# A nanobody against a Spiroplasma Impact domain protein, residue by residue

An isoleucine on a helix, with a phenylalanine one turn away and glutamates and a lysine nearby, gives this site a greasy spot amid charged surroundings. It belongs to the target, an Impact N-terminal domain-containing protein from Spiroplasma, against which a series of nanobody mutants was ranked. All structures and outcomes here were computed, and none was measured.

Target sequence: MIFLKILTDNKVFKEELTIKKSKFITYIAKIKCKSELEEFIKISTDKNATHNCYAFRYGDEKLTYGYNNDGEPNGTAGEPLLKLIEINELTNIIIFVKRYYGGIKLGTGGLQKAYSSVAIDLLKEVNLKKLEFLNLIEIEFKISDVKSIGLFLKNISKEIKYNYVDDKVFAKFKVDNIEKLEPIKNKINIIKKEQGYY

Starting nanobody: QVQLQESGGGLVQAGGSLRLSCAASGFTLSHYLTGWYRQAPGKEREFVAAILDDTMITYADSVKGRFTISRDNAKNTVYLQMNSLKPEDTAVYYCAALSRVPSGEAAYWGQGTQVTVSS

Folding the sequences together gives this model.
């Protein structure tokens, strides 16, 4: 059993901080795989920034992680950000910090605080959920049953997506145990069932 | 309720300009990567441009230097200024929101607005 947390929405959390005339812009966002990571880095990198630093971690049983100091001294930028991801037990996340140098040096300790302080505060504002091993289920049923099945599904799953086609309803949802569908099994067809971490 | 409403499409001669607008309700645009995609007949939907803030703006290579994305936070509206239009820019243009990456799947799409560029 893995014990990790993920962001619940696609909001890009953003905040900035000015210290000794240097501006630091911090972004926290959900990324789930290598291609999403590379794309977020590409769109976030500003060639006019003095440093574009980041840390990330994604995956579940197998974790992929890393950081980039982008020329800042070792231990002062990406490494503190990766530590924040680790101690908060996070995955599927990137923390990206742009620095626009203002002409006043901060020193090693000052840099560590500058890069990490906004990320610490932003992490208090994010919405997290525990990464769970769940069944992703899609079912089909008659529209005449939508009230009774809808009420039932609300009791076993937090989020249900409905699609209506002619006289049929399709519902997609996640549940920890497929046996919870037993009470309605005579009214539904299971179209798709997948297990995974969500 | 989240809604996206596009406007500003139409017919224009090659070399001309159009400005597309996408007004959002039910959420704050500036908190999400928001932008434009387009789909020509018989082709897959392709990325055009996206914006999060003034330091995070990106364009597809095919439109760089000709198209400009911008946002008016007070009106909760994103714009696409399209200059030097070519016949190959003909497509239905869609506003998309609540995606955290330009090539990713968006949570919300507008209905689309037709842009037709004649020779």
């Amino acid at each position: 059993m893995i014990f990790l947390k993920i962001l619940t929405d696609n909001k890009v959390f953003k905040e900035e901080l000015t210290i000794k005339k240097s501006k630091f812009i911090t972004y926290i966002a959900k990324i789930k795989c290598k291609s999403e990571l590379e794309e977020f880095i590409k769109i976030s990198t500003d060639k006019n920034a003095t440093h574009n630093c980041y840390a990330f971690r994604y995956g579940d049983e197998k974790l992929t992680y890393g950081y980039n100091n982008d020329g800042e001294p070792n231990g002062t930028a990406g490494e503190p950000l990766l530590k924040l991801i680790e101690i908060n037990e996070l995955t599927n996340i990137i923390i990206f910090v742009k620095r626009y140098y203002g002409g006043i040096k901060l020193g090693t300790g000052g840099l560590q605080k500058a890069y990490s302080s906004v990320a610490i505060d932003l992490l208090k504002e994010v919405n997290l959920k525990k990464l769970e091993f769940l069944n992703l289920i899609e079912i089909e049923f008659k529209i005449s049953d939508v009230k009774s099945i809808g009420l039932f599904l609300k009791n076993i799953s937090k989020e249900i997506k409905y699609n209506y086609v002619d006289d049929k309803v399709f519902a997609k949802f996640k549940v920890d145990n497929i046996e919870k569908l037993e009470p309605i099994k005579n009214k539904i067809n299971i179209i798709k069932k997948e297990q995974g971490y969500y | 309720q989240v809604q996206l409403q596009e406007s500003g499409g139409g017919l224009v001669q090659a070399g001309g300009s159009l400005r597309l607008s996408c007004a959002a309700s039910g959420f704050t645009l500036s908190h999400y990567l928001t932008g434009w995609y387009r789909q020509a007949p018989g082709k897959e939907r392709e990325f055009v441009a996206a914006i999060l803030d003034d330091t995070m703006i990106t364009y597809a290579d095919s439109v760089k230097g000709r198209f400009t994305i911008s946002r008016d936070n007070a009106k909760n509206t994103v714009y696409l200024q399209m200059n030097s239009l070519k016949p190959e820019d003909t497509a239905v243009y869609y506003c998309a929101a609540l995606s955290r990456v330009p090539s990713g799947e968006a949570a919300y799409w507008g209905q689309g607005t037709q842009v037709t560029v004649s020779s």

That isoleucine is the target's I43, and in the starting model the binder's L33, M56, T58 and P102 gathered around it. The binder's CDR1 also lay along target residues N10 to V12, CDR2 covered the strand residues K14, Y27 and K98, and CDR3 reached K30, E36 and E39. Each mutant carried a single replacement and was compared with the current lead, the best design up to that point.

## CDR3 at the helix, CDR1 at the N10 loop

The first replacement, P102R in CDR3, was predicted to be damaging. Proline had rested against the target's E39 and I43, whereas arginine kept E39, adding a backbone hydrogen bond to it, and left I43. The binder's R100 also traded its packing on target K30 for E36. A positive side chain near glutamates looks attractive, but it may not have repaid the lost nonpolar contact. The starting design remained the lead.

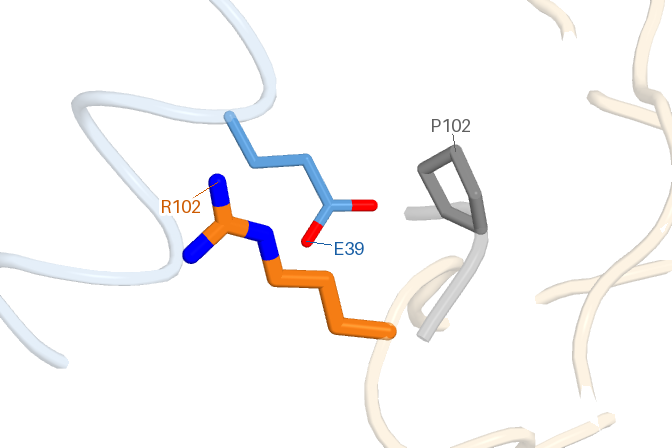
P102R beside target E39, with the old binder laid onto the new pose, the old side chain in gray, the new one in orange and the target in blue. Throughout, dashed lines are the polar contacts of just the one model drawn; the text counts only contacts that most of the models share.

Y32I in CDR1 was predicted to be advantageous, and this mutant became the current lead. Isoleucine lay against the target's N10 and K11 just as tyrosine had, but the nanobody shifted. Binder L33 reached target F40, while in the framework Y37 hydrogen-bonded to target E39 and F47 met I43. In exchange, binder D53 lost its contacts with Y27, and T55 its side-chain hydrogen bond to K98. The smaller residue probably let the binder settle more fully against the helix.

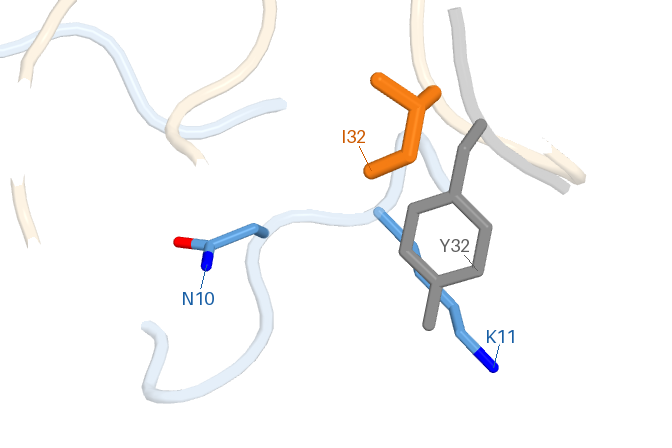
Y32I with target residues N10 and K11.

## Hydrophobic contacts from Y27 to I43

Changing CDR2 by L52Y was predicted to be damaging, so leucine stayed. It had packed against the target's V12 and Y27. Tyrosine kept both, touched K14 and hydrogen-bonded to the V12 backbone; elsewhere, binder F47 gained target K42 and binder T55 lost K14. These contacts did not explain the decline, a reminder that a busier interface need not rank higher.

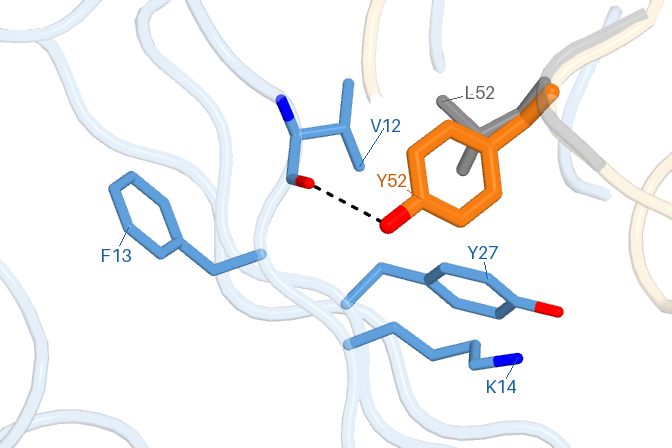
L52Y among target residues V12, F13, K14 and Y27.

For L33G in CDR1, the prediction was severely damaging. Leucine had lain across the target's F40 and I43, and with glycine the nanobody could no longer be placed reliably. Removing the side chain presumably left that hydrophobic patch uncovered and may also have loosened the loop.

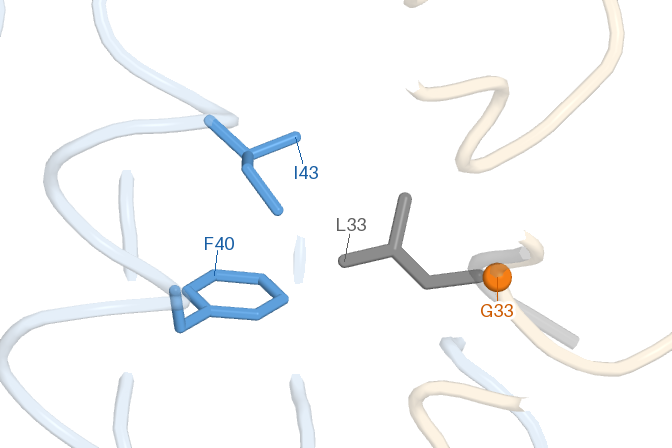
L33G near target F40 and I43, with the mutant laid onto the earlier design's pose.

The CDR2 mutant M56Q was also predicted to be strongly damaging. Methionine had bridged the target's strand residue Y27 and helix residues I43 and S44, while the mutant had no trustworthy binding arrangement. Glutamine has a similar length, so the likely problem was its polar amide, which is costly to bury without hydrogen-bond partners. The lead kept both L33 and M56.

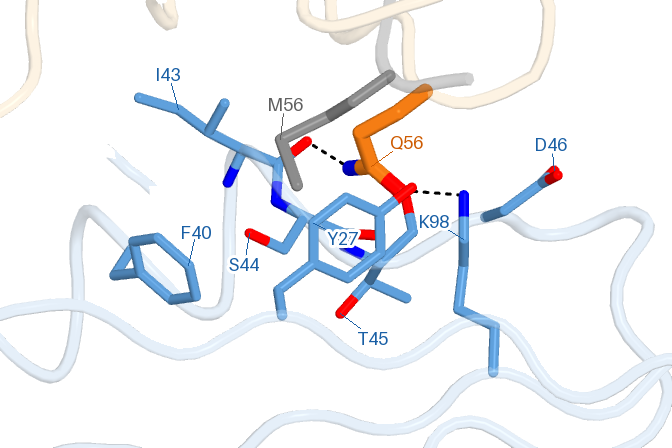
M56Q with surrounding target residues, including Y27, F40, I43 and S44.

## Binder positions 102 and 58, along the helix

P102Q was predicted to be tolerated, ranking about level with the current lead without displacing it. In the shifted pose, proline only grazed the target's N10, and glutamine found no lasting partner. Exchanging one largely idle side chain for another apparently mattered little.

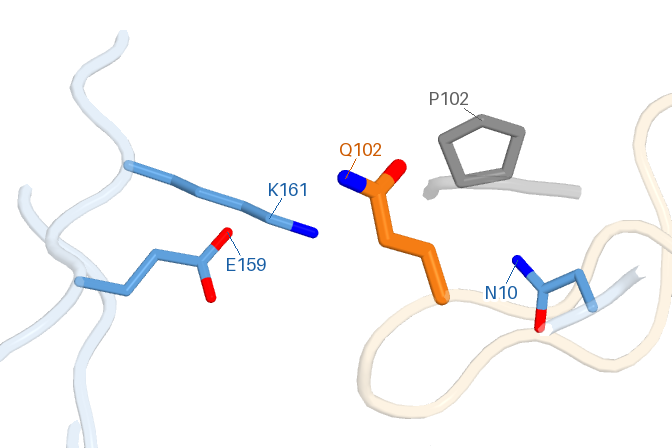
P102Q with target residues N10, E159 and K161.

T58S in CDR2 was likewise predicted to be tolerated, with no real change, and threonine was retained. It had packed against the target's I43 and hydrogen-bonded to that residue's backbone. Serine kept the packing without the bond, while binder S99 gained a hydrogen bond to the backbone of target N10. Either the changes offset each other or the original bond contributed little.

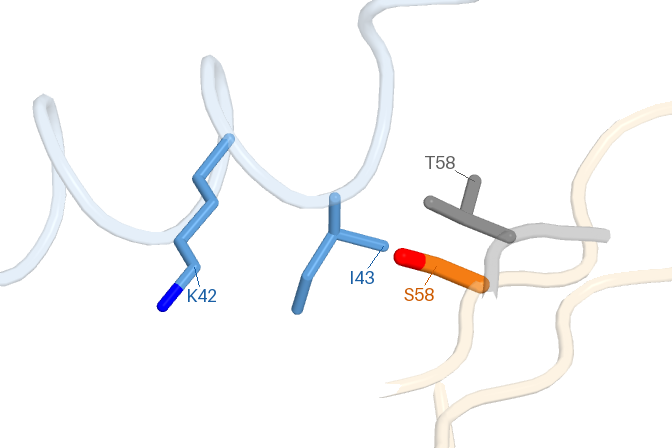
T58S next to target K42 and I43.

At the same position, T58W was predicted to be highly damaging. Threonine's close fit against target I43 gave way to a complex too uncertain to interpret. A site that accepted threonine and serine, so near the target's backbone, probably had no room for an indole ring.

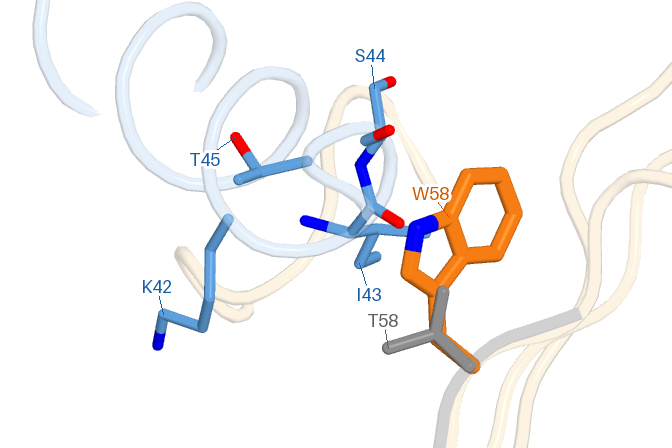
T58W near target residues K42 to T45, with the mutant laid onto the earlier design's pose.

P102W was predicted to be advantageous and joined I32 in the current lead. Where proline had brushed the target's N10, tryptophan made glancing contact with K30 and K32, and binder Y37 now packed against E39. Such light contacts did not fully account for the gain, although the ring may have helped seat the framework on the helix.

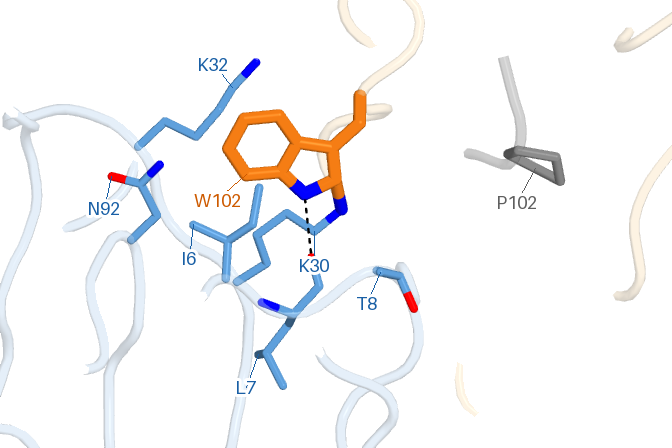
P102W with target residues including K30, K32 and N92, the old binder laid onto the new pose.

The prediction for T58Y was severely damaging, and the lead was unchanged. Threonine had still held its packing and hydrogen bond at target I43, but no dependable placement emerged with tyrosine. Its hydroxyl sits at the far end of a ring and is a poor stand-in for threonine's. Together with the serine and tryptophan mutants, this suggested a size limit at position 58.

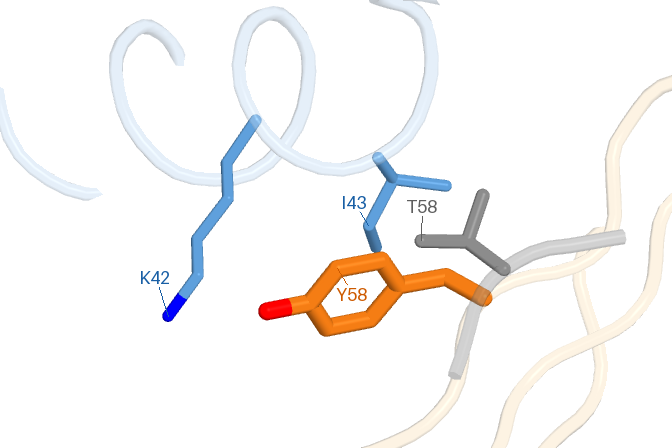
T58Y beside target K42 and I43.

W102F was predicted to be damaging, so tryptophan was kept. Phenylalanine packed against the target's E36 and E39, whereas tryptophan had only skimmed K30 and K32. The contacts alone did not explain the ranking, but an aromatic ring as such seemed insufficient, and the broader indole may have suited this surface better.

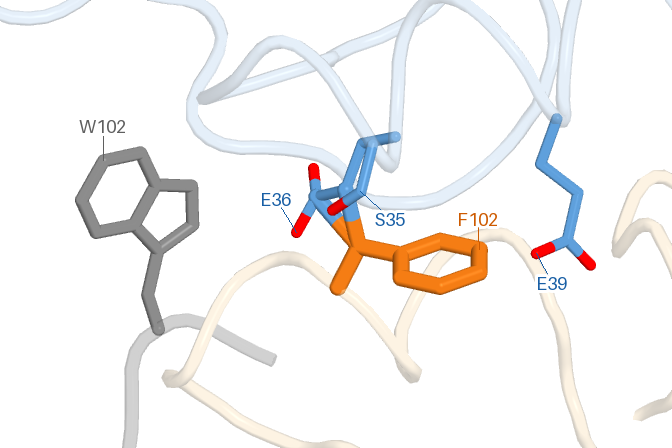
W102F with target S35, E36 and E39, the old binder laid onto the new pose.

## CDR2 on the strands, CDR1 on the helix

D54F in CDR2 was predicted to be strongly damaging and was not carried forward. Aspartate had made only marginal contact with the target's K14, and phenylalanine had no consistent partner, so direct contacts said little about so large a drop. Aspartate may have supported the loop's turn or offered a favorable charge near the lysine, neither of which a hydrophobic ring would readily do.

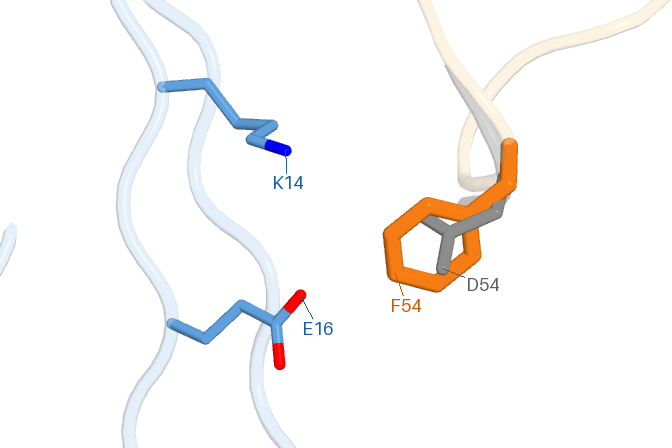
D54F near target K14 and E16.

Next door, T55W was predicted to be very damaging too. Threonine had packed against the target's I25, hydrogen-bonded to Y27 through its side chain, and bonded to Y27 and K98 through its backbone. With tryptophan, the binder's position became uncertain. The bulk probably kept the loop from approaching closely enough for that network, and T55 stayed.

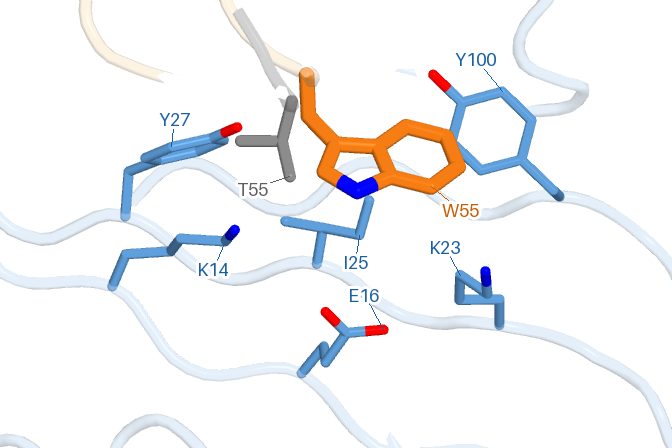
T55W among target residues including K14, E16, I25 and Y27.

Back in CDR1, L33W was predicted to be severely damaging and was set aside. Leucine's contacts with target F40 and I43 were replaced by no convincing arrangement at all. Since glycine had also fared badly, this position seemed to need a hydrophobic side chain of fitting size, large enough to cover the patch without holding the proteins apart.

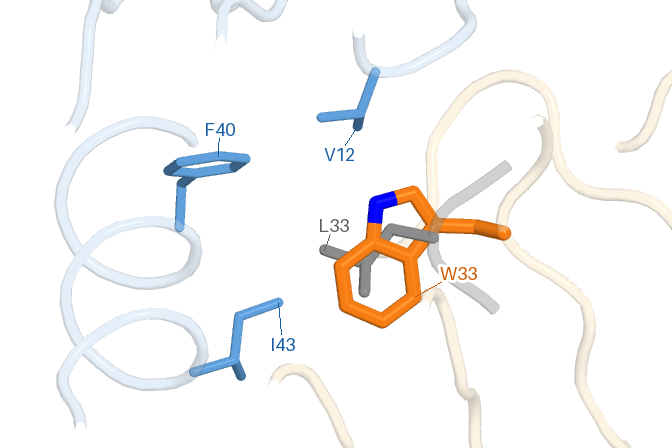
L33W with target V12, F40 and I43.

## CDR3 between the N10 loop and the helix

R100A was predicted to be advantageous, and the mutant became the current lead. Arginine had leaned on the target's E36, while alanine sat against N10. The salt bridge to E36 seen in the starting model was already absent, so there may have been little to lose. Removing a long, positive side chain near the target's K30 and K32 could also have eased repulsion or crowding.

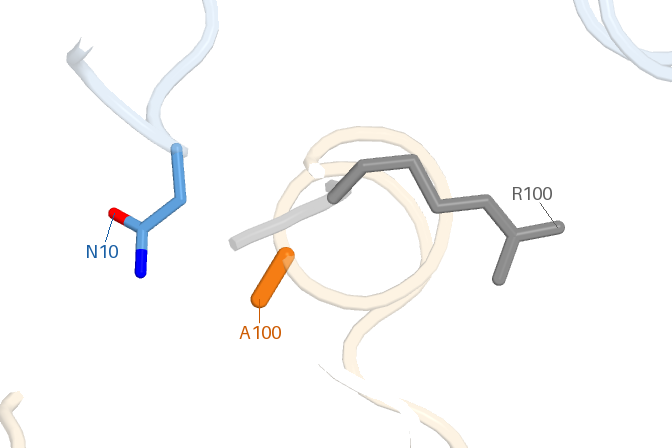
R100A beside target N10, with the old binder laid onto the new pose.

Restoring proline through W102P was predicted to be damaging. In the lead carrying A100, tryptophan lay against the target's I31, E36, E39 and F40 and made a backbone hydrogen bond to K32. Proline scarcely reached K32, and binder A100 lost its contact with N10. Tryptophan was much more engaged here than when first introduced, which suggested that its fit depended on its neighbors in the loop. It was retained.

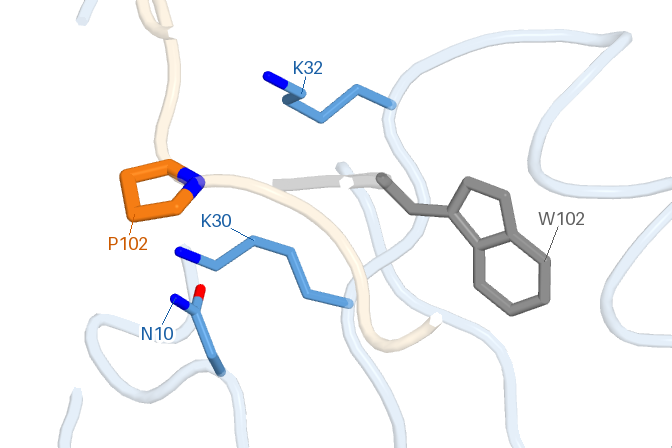
W102P with target N10, K30 and K32, the old binder laid onto the new pose.

## The interface as a whole

The best design overall carried Y32I, R100A and P102W. Its predicted binding ranked far above that of the start, and its interface was modelled with confidence.

Final nanobody: QVQLQESGGGLVQAGGSLRLSCAASGFTLSHILTGWYRQAPGKEREFVAAILDDTMITYADSVKGRFTISRDNAKNTVYLQMNSLKPEDTAVYYCAALSAVWSGEAAYWGQGTQVTVSS

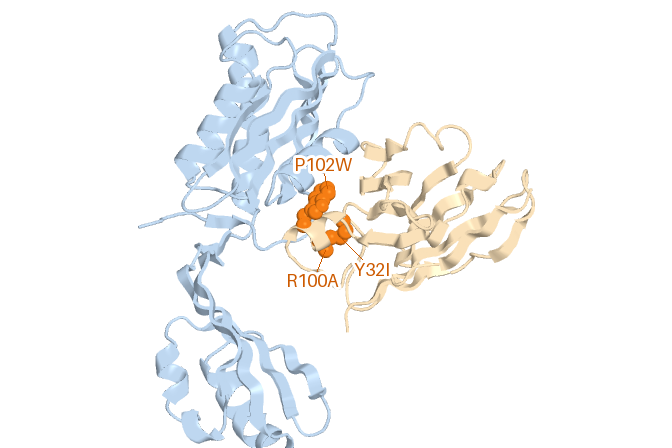
The final complex, with the target in pale blue, the binder in pale orange and the side chains that differ from the start as orange spheres.

The predictions favored a binder that covered the target's F40, I43 and Y27 with medium-sized hydrophobic side chains: leucine at binder positions 33 and 52 and methionine at 56. Isoleucine was preferred to tyrosine at 32, in a pose that brought framework residues Y37 and F47 onto the helix. Where CDR2 ran close to the target, compact polar residues did best, with aspartate at 54, threonine at 55, and threonine or serine at 58. In CDR3, the favored combination was a small alanine at 100 and a broad tryptophan at 102.

The predictions argued against aromatic replacements at binder positions 33, 52, 54, 55 and 58, against removing the side chain at 33 or placing a polar amide at 56, and against arginine at 100 or 102, despite the nearby glutamates. Among the positions tested, only 102 rewarded added bulk.